# A minibinder against a Streptomyces acyl carrier protein

Target sequence: MSDAVLAVLIDTLVTRFDTPPGSADAHTSLGETAVDSLALVELGLILEERLGTPVPEGVLHPEQTLREAAQALAALHSSGPAPVSAPPAFS

Starting 88-residue binder: PPPEDAELVYALEVDLEDLGGLRIYVEIYRRGPGRYVVRFEIRVRGEIRRLEVDVRPDKEDEDALREIIARVIRVVIFIIERVERELQ

Predicted complex (target, then binder):
Amino acid sequence: MSDAVLAVLIDTLVTRFDTPPGSADAHTSLGETAVDSLALVELGLILEERLGTPVPEGVLHPEQTLREAAQALAALHSSGPAPVSAPPAFS
Amino acid sequence: PPPEDAELVYALEVDLEDLGGLRIYVEIYRRGPGRYVVRFEIRVRGEIRRLEVDVRPDKEDEDALREIIARVIRVVIFIIERVERELQ
Repeated sequence: MSDAVLAVLIDTLVTRFDTPPGSADAHTSLGETAVDSLALVELGLILEERLGTPVPEGVLHPEQTLREAAQALAALHSSGPAPVSAPPAFS
Repeated sequence: PPPEDAELVYALEVDLEDLGGLRIYVEIYRRGPGRYVVRFEIRVRGEIRRLEVDVRPDKEDEDALREIIARVIRVVIFIIERVERELQ
């Protein structure tokens, strides 16, 4: 699960956030991809659409490695946030 | 009310009644050199969502604000496109 999420995350950074291919791997931090708090909002929106689950604000942090971010995103999927916690998408 | 110790430096409003009454209001505040806060208010189908994020651009002054505005516009466009898809 988290490996598939990691692949989606890296693909999104490369295709939508001008991250050079090969500059982003599992050990790269989100902050190294030039992603700040505002970019994290946009990234969360894109990932929410691609992964089919809400991505609450605060799940993604610049200090995370991409592996850690993928694990956090995968944890949202396994906890089932979409049907049980229908909060505002952009809280 | 504005965030504490912050000055409003830019505001953007988008009103698209044909998309479920979509209204997006964005405010950009400056708390100091290189320290900005972006606040989103998104209203659609009677539901209101609010977001507030701290932003620290690498650029200075006008270049920093210009960068933040461009990125805010990208977020707004994503929201509009998403709402369009949901209204199918």

The site on the acyl carrier protein is largely helical. It includes hydrophobic Leu38, Val41, Leu45 and Ile46, polar Ser37, and acidic Glu42, Glu48 and Glu49, with Asp36, Glu57 and Phe90 in loops. The binder meets it with a helix and its third and fourth strands.

All structures and binding effects here are predicted by computer, and none is an experimental result. Each round makes one replacement in the baseline, the best binder so far.

## The far end of the binder helix

Q: Binder Arg82 forms a salt bridge with target Glu48. Should Arg82Asn be considered a gain-of-binding variant?

A: No, it is predicted to lose binding. The complex has no reliable pose. Short, neutral asparagine cannot reproduce the salt bridge, though that need not be the whole cause.

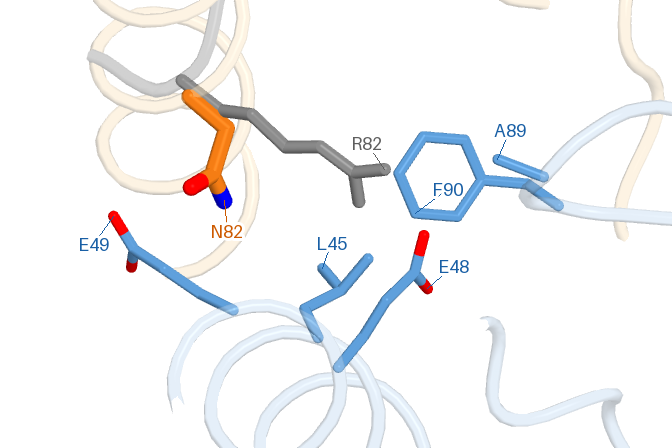
Arg82Asn overlaid on the baseline pose near target Glu48 and Glu49, with the old side chain gray, the new one orange and target residues blue. Only one of the repeated predictions is pictured each time, with dashes for its possible hydrogen bonds; a bond that most other predictions lack is treated as absent in the text.

Q: Binder Arg85, a turn further along, only grazes target Glu49. Could Arg85Leu boost binding?

A: No, it likely reduces binding in the model, and the pose becomes uncertain. A positive charge may help near this acidic residue even without close contact.

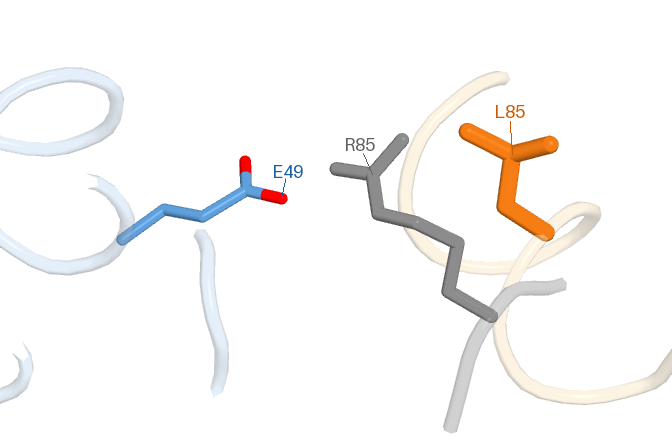
Arg85Leu beside target Glu49.

Q: Does Arg85Tyr, at the same light contact with target Glu49, weaken or strengthen the binder's grip?

A: It is predicted to weaken it, with no dependable pose. Tyrosine can donate a hydrogen bond but, like leucine, is uncharged, which again suggests that the charge matters.

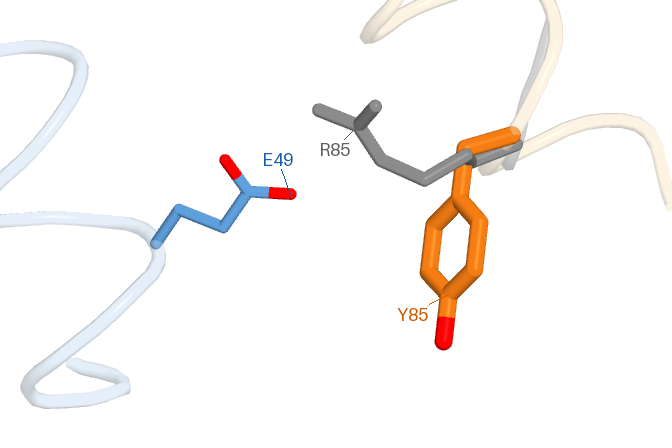
Arg85Tyr overlaid on the baseline pose beside target Glu49.

## The strands and the helix arginines

Q: Binder Ile42, on the third strand, rests against target Phe90. Is Ile42Leu expected to keep, gain or lose binding?

A: It is expected to keep it. The pose shifts and the leucine meets target Pro87 instead. Binder Arg49 reaches target Ala86, while binder Phe78 trades target Glu42 for Leu45. These exchanges seem to cancel out, and the baseline stays.

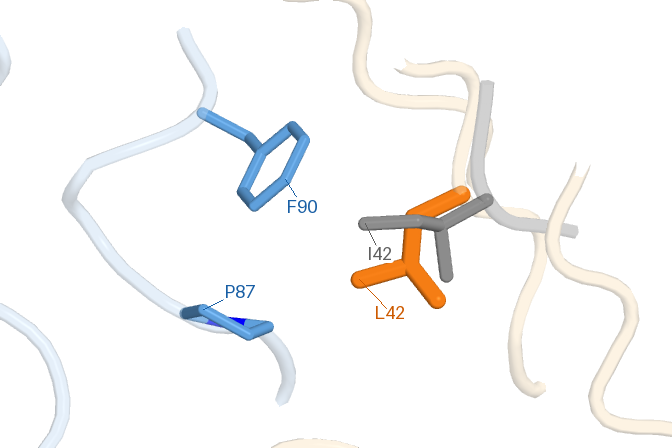
Ile42Leu with target Pro87 and Phe90.

Q: Binder Arg71, in the helix, forms a salt bridge with target Asp36 and lies against Leu38. Should Arg71Leu count as a gain of binding?

A: No, a loss is predicted, and no convincing pose emerges. Leucine could offer hydrophobic contact to target Leu38, but probably leaves Asp36 without a partner.

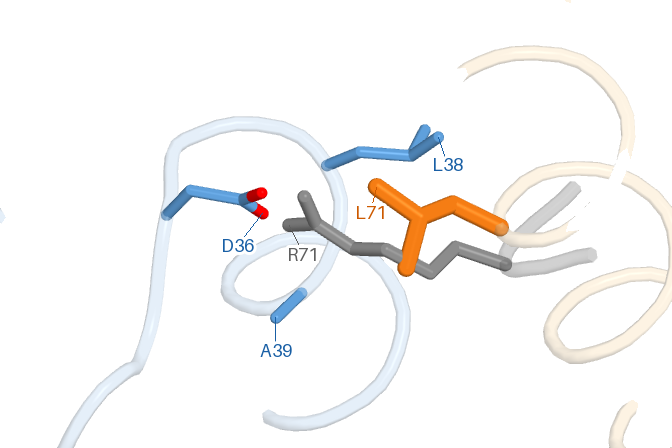
Arg71Leu with target Asp36, Leu38 and Ala39.

Q: Could Arg82Tyr, which replaces the helix arginine paired with target Glu48, boost binding?

A: No, predicted binding stays about level, so the baseline keeps arginine. The tyrosine lies against target Glu49. Binder Phe78 moves from target Glu42 to Leu45, and binder Leu51 leaves target Glu57. The new packing may compensate for the salt bridge, which appears dispensable in this variant.

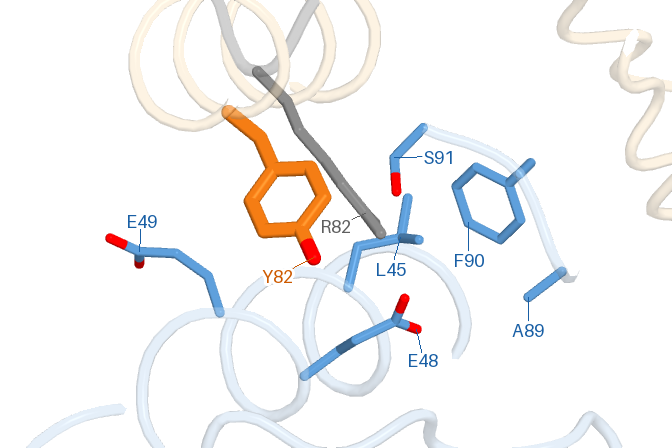
Arg82Tyr near target Glu48, Glu49 and Phe90.

Q: Binder Glu52, on the fourth strand, just brushes target Glu57. Does Glu52Met weaken or strengthen the grip?

A: Neither, the predicted grip is essentially unchanged, although an uncertain pose leaves this in doubt. Separating two negative charges might seem helpful, but they hardly meet to begin with. The replacement is not kept.

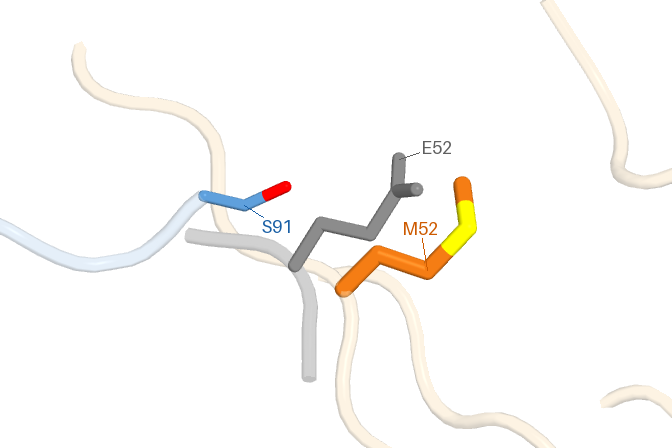
Glu52Met near target Ser91.

Q: Is Arg82Ile, again at the salt bridge to target Glu48, expected to keep, gain or lose binding?

A: It is expected to lose binding, and the model cannot place the binder reliably. A wholly nonpolar side chain may sit poorly beside target Glu48 and Glu49.

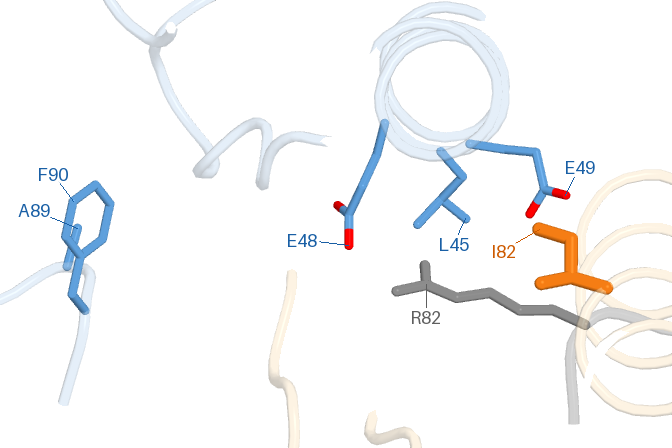
Arg82Ile near target Leu45, Glu48 and Glu49.

Q: Should Arg71Phe, at the helix position touching target Asp36 and Leu38, be considered a gain-of-binding variant?

A: No, it is predicted to lose binding, without a trustworthy pose. The ring offers more hydrophobic surface than leucine, but presumably has the same shortcoming: nothing to pair with the aspartate.

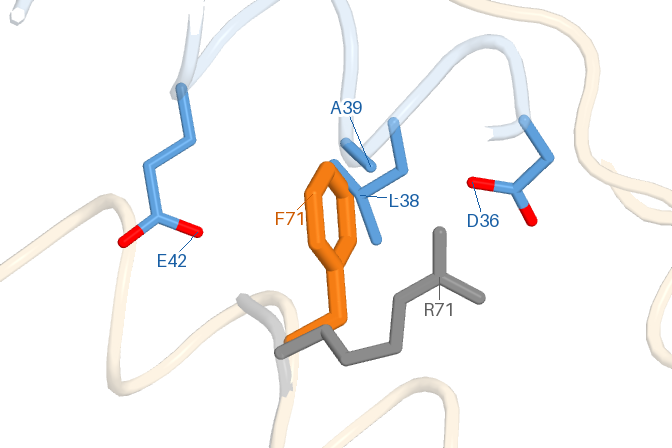
Arg71Phe overlaid on the baseline pose near target Asp36 and Leu38.

Q: Could Arg82Leu, in place of the arginine bridging to target Glu48, boost binding?

A: No, it likely reduces modelled binding, and the pose is unresolved. Leucine suits helices better than isoleucine does, yet both fare worse than arginine, so helix preference alone is an unlikely explanation.

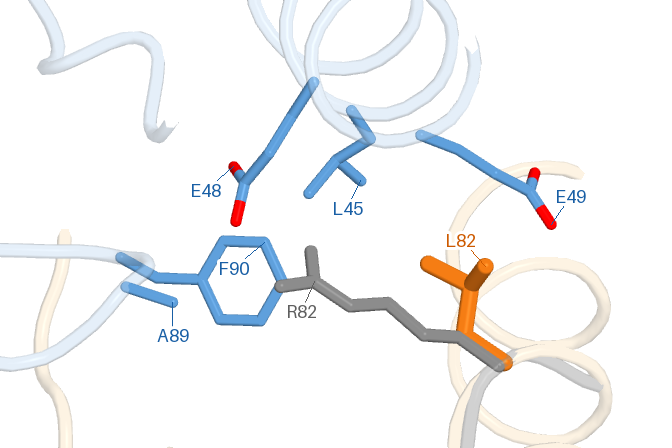
Arg82Leu overlaid on the baseline pose near target Glu48 and Glu49.

## The fourth strand and the helix face

Q: Binder Leu51, on the fourth strand, contacts target Val41 and Glu57. Does Leu51Gly weaken or strengthen the grip?

A: Neither, the computed grip is much the same, and the baseline stands. Glycine makes no lasting target contact and the pose shifts. Binder Phe40 loses target Leu38, while binder Phe78 swaps target Glu42 for Leu45. The leucine seems unnecessary here, perhaps because the binder can resettle.

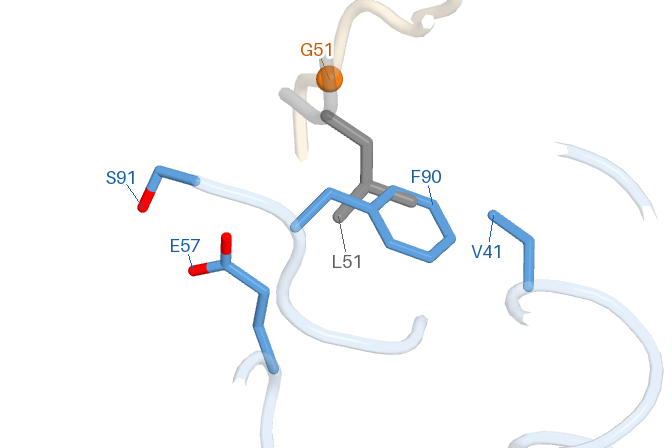
Leu51Gly with target Val41, Glu57 and Phe90.

Q: Is Arg82Thr, which removes the helix's salt bridge to target Glu48, expected to keep, gain or lose binding?

A: It is expected to keep it, which leaves the baseline in place. Threonine has no consistent target partner, the pose moves, and binder Phe78 loses target Glu42. Both tolerated replacements at this position carry a hydroxyl, but the contacts do not explain why threonine fares better than asparagine.

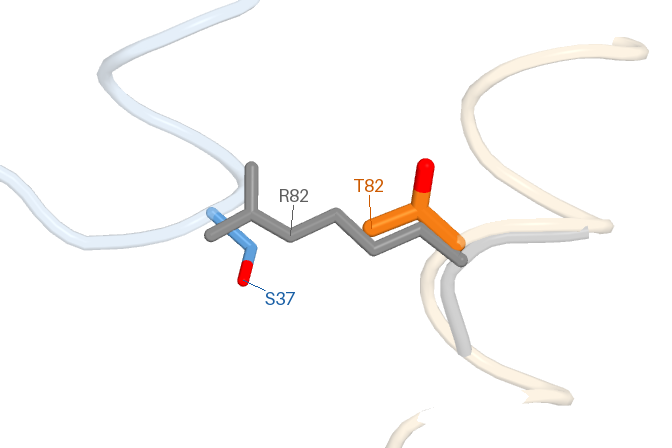
Arg82Thr, with the old binder overlaid on the new pose and target Ser37 drawn.

Q: Binder Val53, on the fourth strand, sits against target Ser37 and Leu38. Should Val53Lys count as a gain of binding?

A: No, the prediction is a loss, with no reliable placement. A long, charged side chain probably crowds this close contact and is costly to bury beside the target leucine.

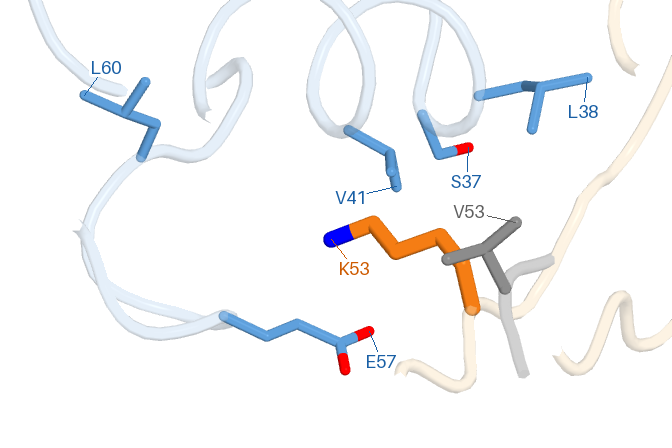
Val53Lys with target Ser37, Leu38 and Val41.

Q: Binder Val75, in the helix, lightly touches target Leu38, Val41, Glu42 and Leu45. Could Val75His boost binding?

A: No, it likely reduces binding in the model, which finds no firm pose. With so many neighbours, most of them hydrophobic, the space may not suit a larger polar ring.

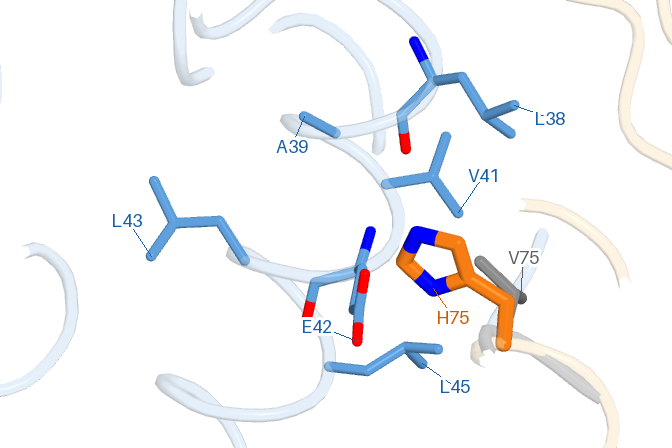
Val75His overlaid on the baseline pose near target Leu38, Val41, Glu42 and Leu45.

Q: Does Arg71Tyr, replacing the helix's contacts with target Asp36 and Leu38, weaken or strengthen the grip?

A: It is predicted to weaken it, and the pose is again unreliable. Even a hydroxyl does not seem to substitute for the charge. Leucine, phenylalanine and tyrosine together point to the value of the salt bridge.

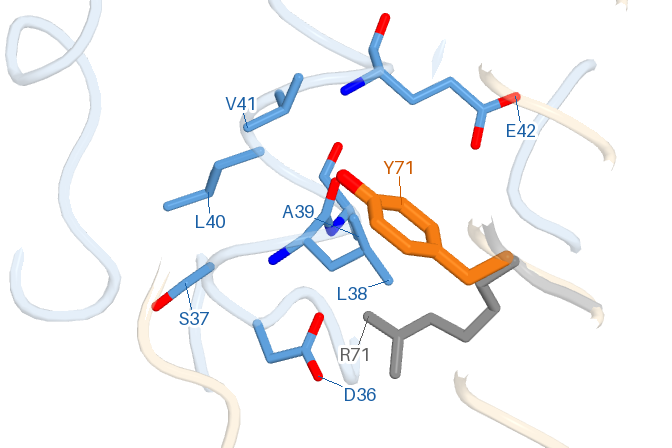
Arg71Tyr overlaid on the baseline pose near target Asp36 and Leu38.

## A binder loop, the helix and the fourth strand

Q: Binder Asp18 lies in a loop with no regular target contact. Is Asp18Glu expected to keep, gain or lose binding?

A: It is expected to keep it, though the pose is too uncertain to be sure. Slightly lengthening an acidic side chain away from the interface plausibly changes little. The starting design remains the baseline.

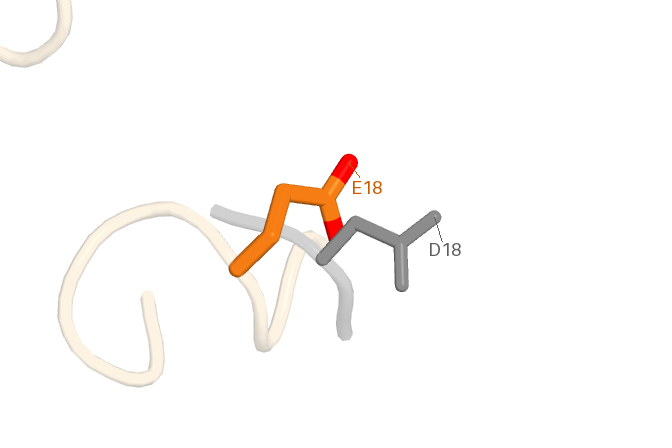
Asp18Glu, with no target residue near enough to draw.

Q: Binder Arg74, in the helix, makes only glancing contact with target Glu42. Should Arg74Gln be considered a gain-of-binding variant?

A: Yes, it is predicted to gain binding, and it becomes the baseline. Glutamine touches target Glu42 just as lightly, so the visible changes lie elsewhere. Binder Phe78 moves from target Glu42 to Leu45, and binder Arg82 adds a hydrogen bond to the backbone of target Leu45 and packing against Phe90.

The helix may now be better seated. The Phe78 switch also appears in variants that stay level, so it is unlikely to explain the gain alone.

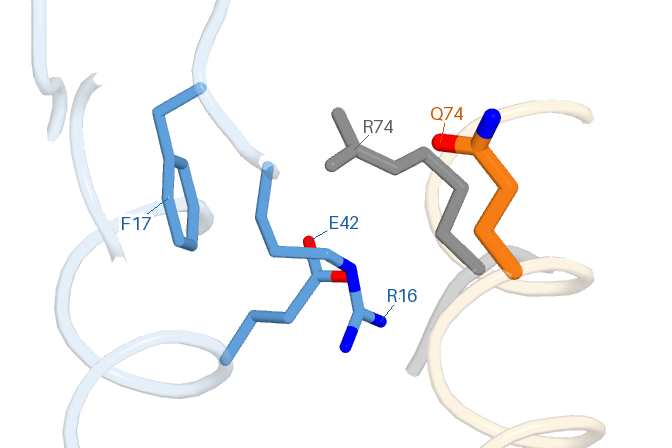
Arg74Gln with target Arg16, Phe17 and Glu42.

Q: In this baseline, binder Val53 on the fourth strand contacts target Ser37, Leu38 and Val41. Could Val53Ala boost binding?

A: Yes, predicted binding rises by a wide margin, and the new baseline carries Arg74Gln/Val53Ala. Alanine keeps target Ser37 and Leu38 but gives up Val41. Relative to the previous baseline, binder Leu51 gains contact with target Val41 and binder Val55 with target Leu38.

A smaller side chain probably lets the strand settle so that its neighbours pack better. That also fits the predicted loss with the much longer lysine.

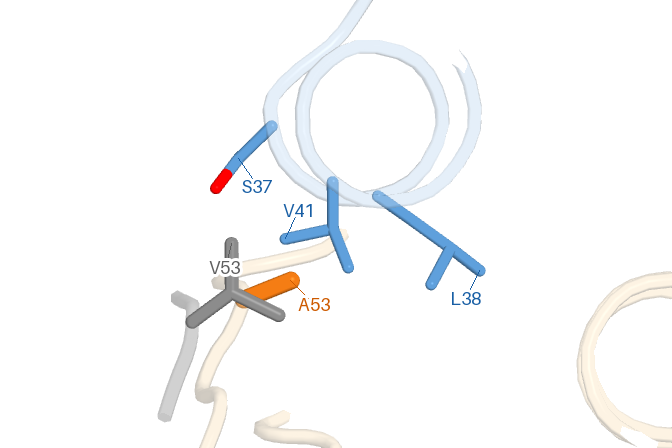
Val53Ala with target Ser37, Leu38 and Val41.

Q: Binder Arg82 now forms a salt bridge with target Glu48, hydrogen-bonds to the Leu45 backbone, and lies against Glu49 and Phe90. Does Arg82Asn weaken or strengthen the grip of this baseline?

A: It is predicted to weaken it greatly, so arginine stays. Asparagine retains only the contact with target Glu49, and binder Ile79 loses target Phe90. The drop is larger than in the first round, plausibly because the arginine now does more and asparagine is too short to take over.

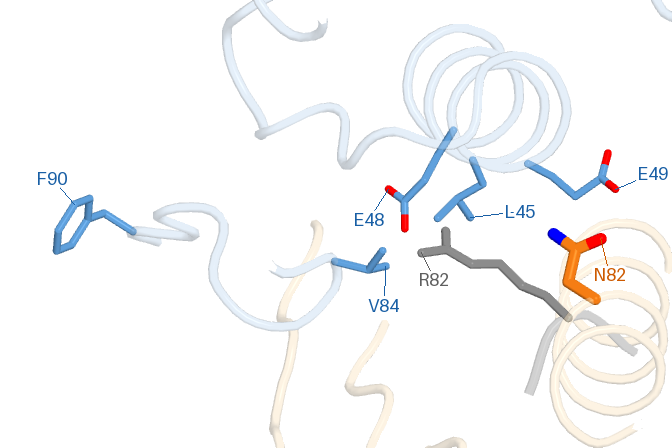
Arg82Asn near target Leu45, Glu48, Glu49 and Phe90.

## What this target wants from a binder

The best design overall is Arg74Gln/Val53Ala, which has a confidently modelled interface and is predicted to bind far better than the start.

Its sequence is: PPPEDAELVYALEVDLEDLGGLRIYVEIYRRGPGRYVVRFEIRVRGEIRRLEADVRPDKEDEDALREIIARVIQVVIFIIERVERELQ

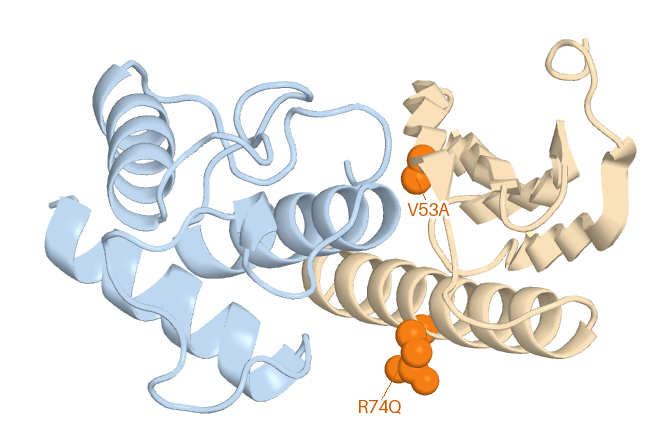
The whole final complex, with the target pale blue, the binder pale orange and the side chains changed from the start as orange spheres.

The predictions favor a hydrophobic centre. Binder Phe40, Ala53 and Val55 surround target Leu38, and the backbone of binder Asp54 hydrogen-bonds to target Ser37. Binder Leu51, Phe78 and Ile79 cover target Leu45, while binder Ile79 and Val83 meet target Phe90. Fit seems to matter more than bulk: binder position 53 does best with alanine rather than valine or lysine, and position 75 prefers valine to histidine.

Around that centre, the predictions favor arginines that reach the target's acidic residues. Binder Arg71 pairs with target Asp36, binder Arg49 and Arg82 with target Glu48, and binder Arg85 with target Glu49. They argue against hydrophobic or aromatic replacements at binder positions 71 and 85, and against asparagine, isoleucine or leucine at 82. Tyrosine and threonine are tolerated at 82 in the starting design but bring no gain. Positive charge is not favored everywhere, however: at binder position 74, which only grazes target Glu42, neutral glutamine is predicted to do better than arginine.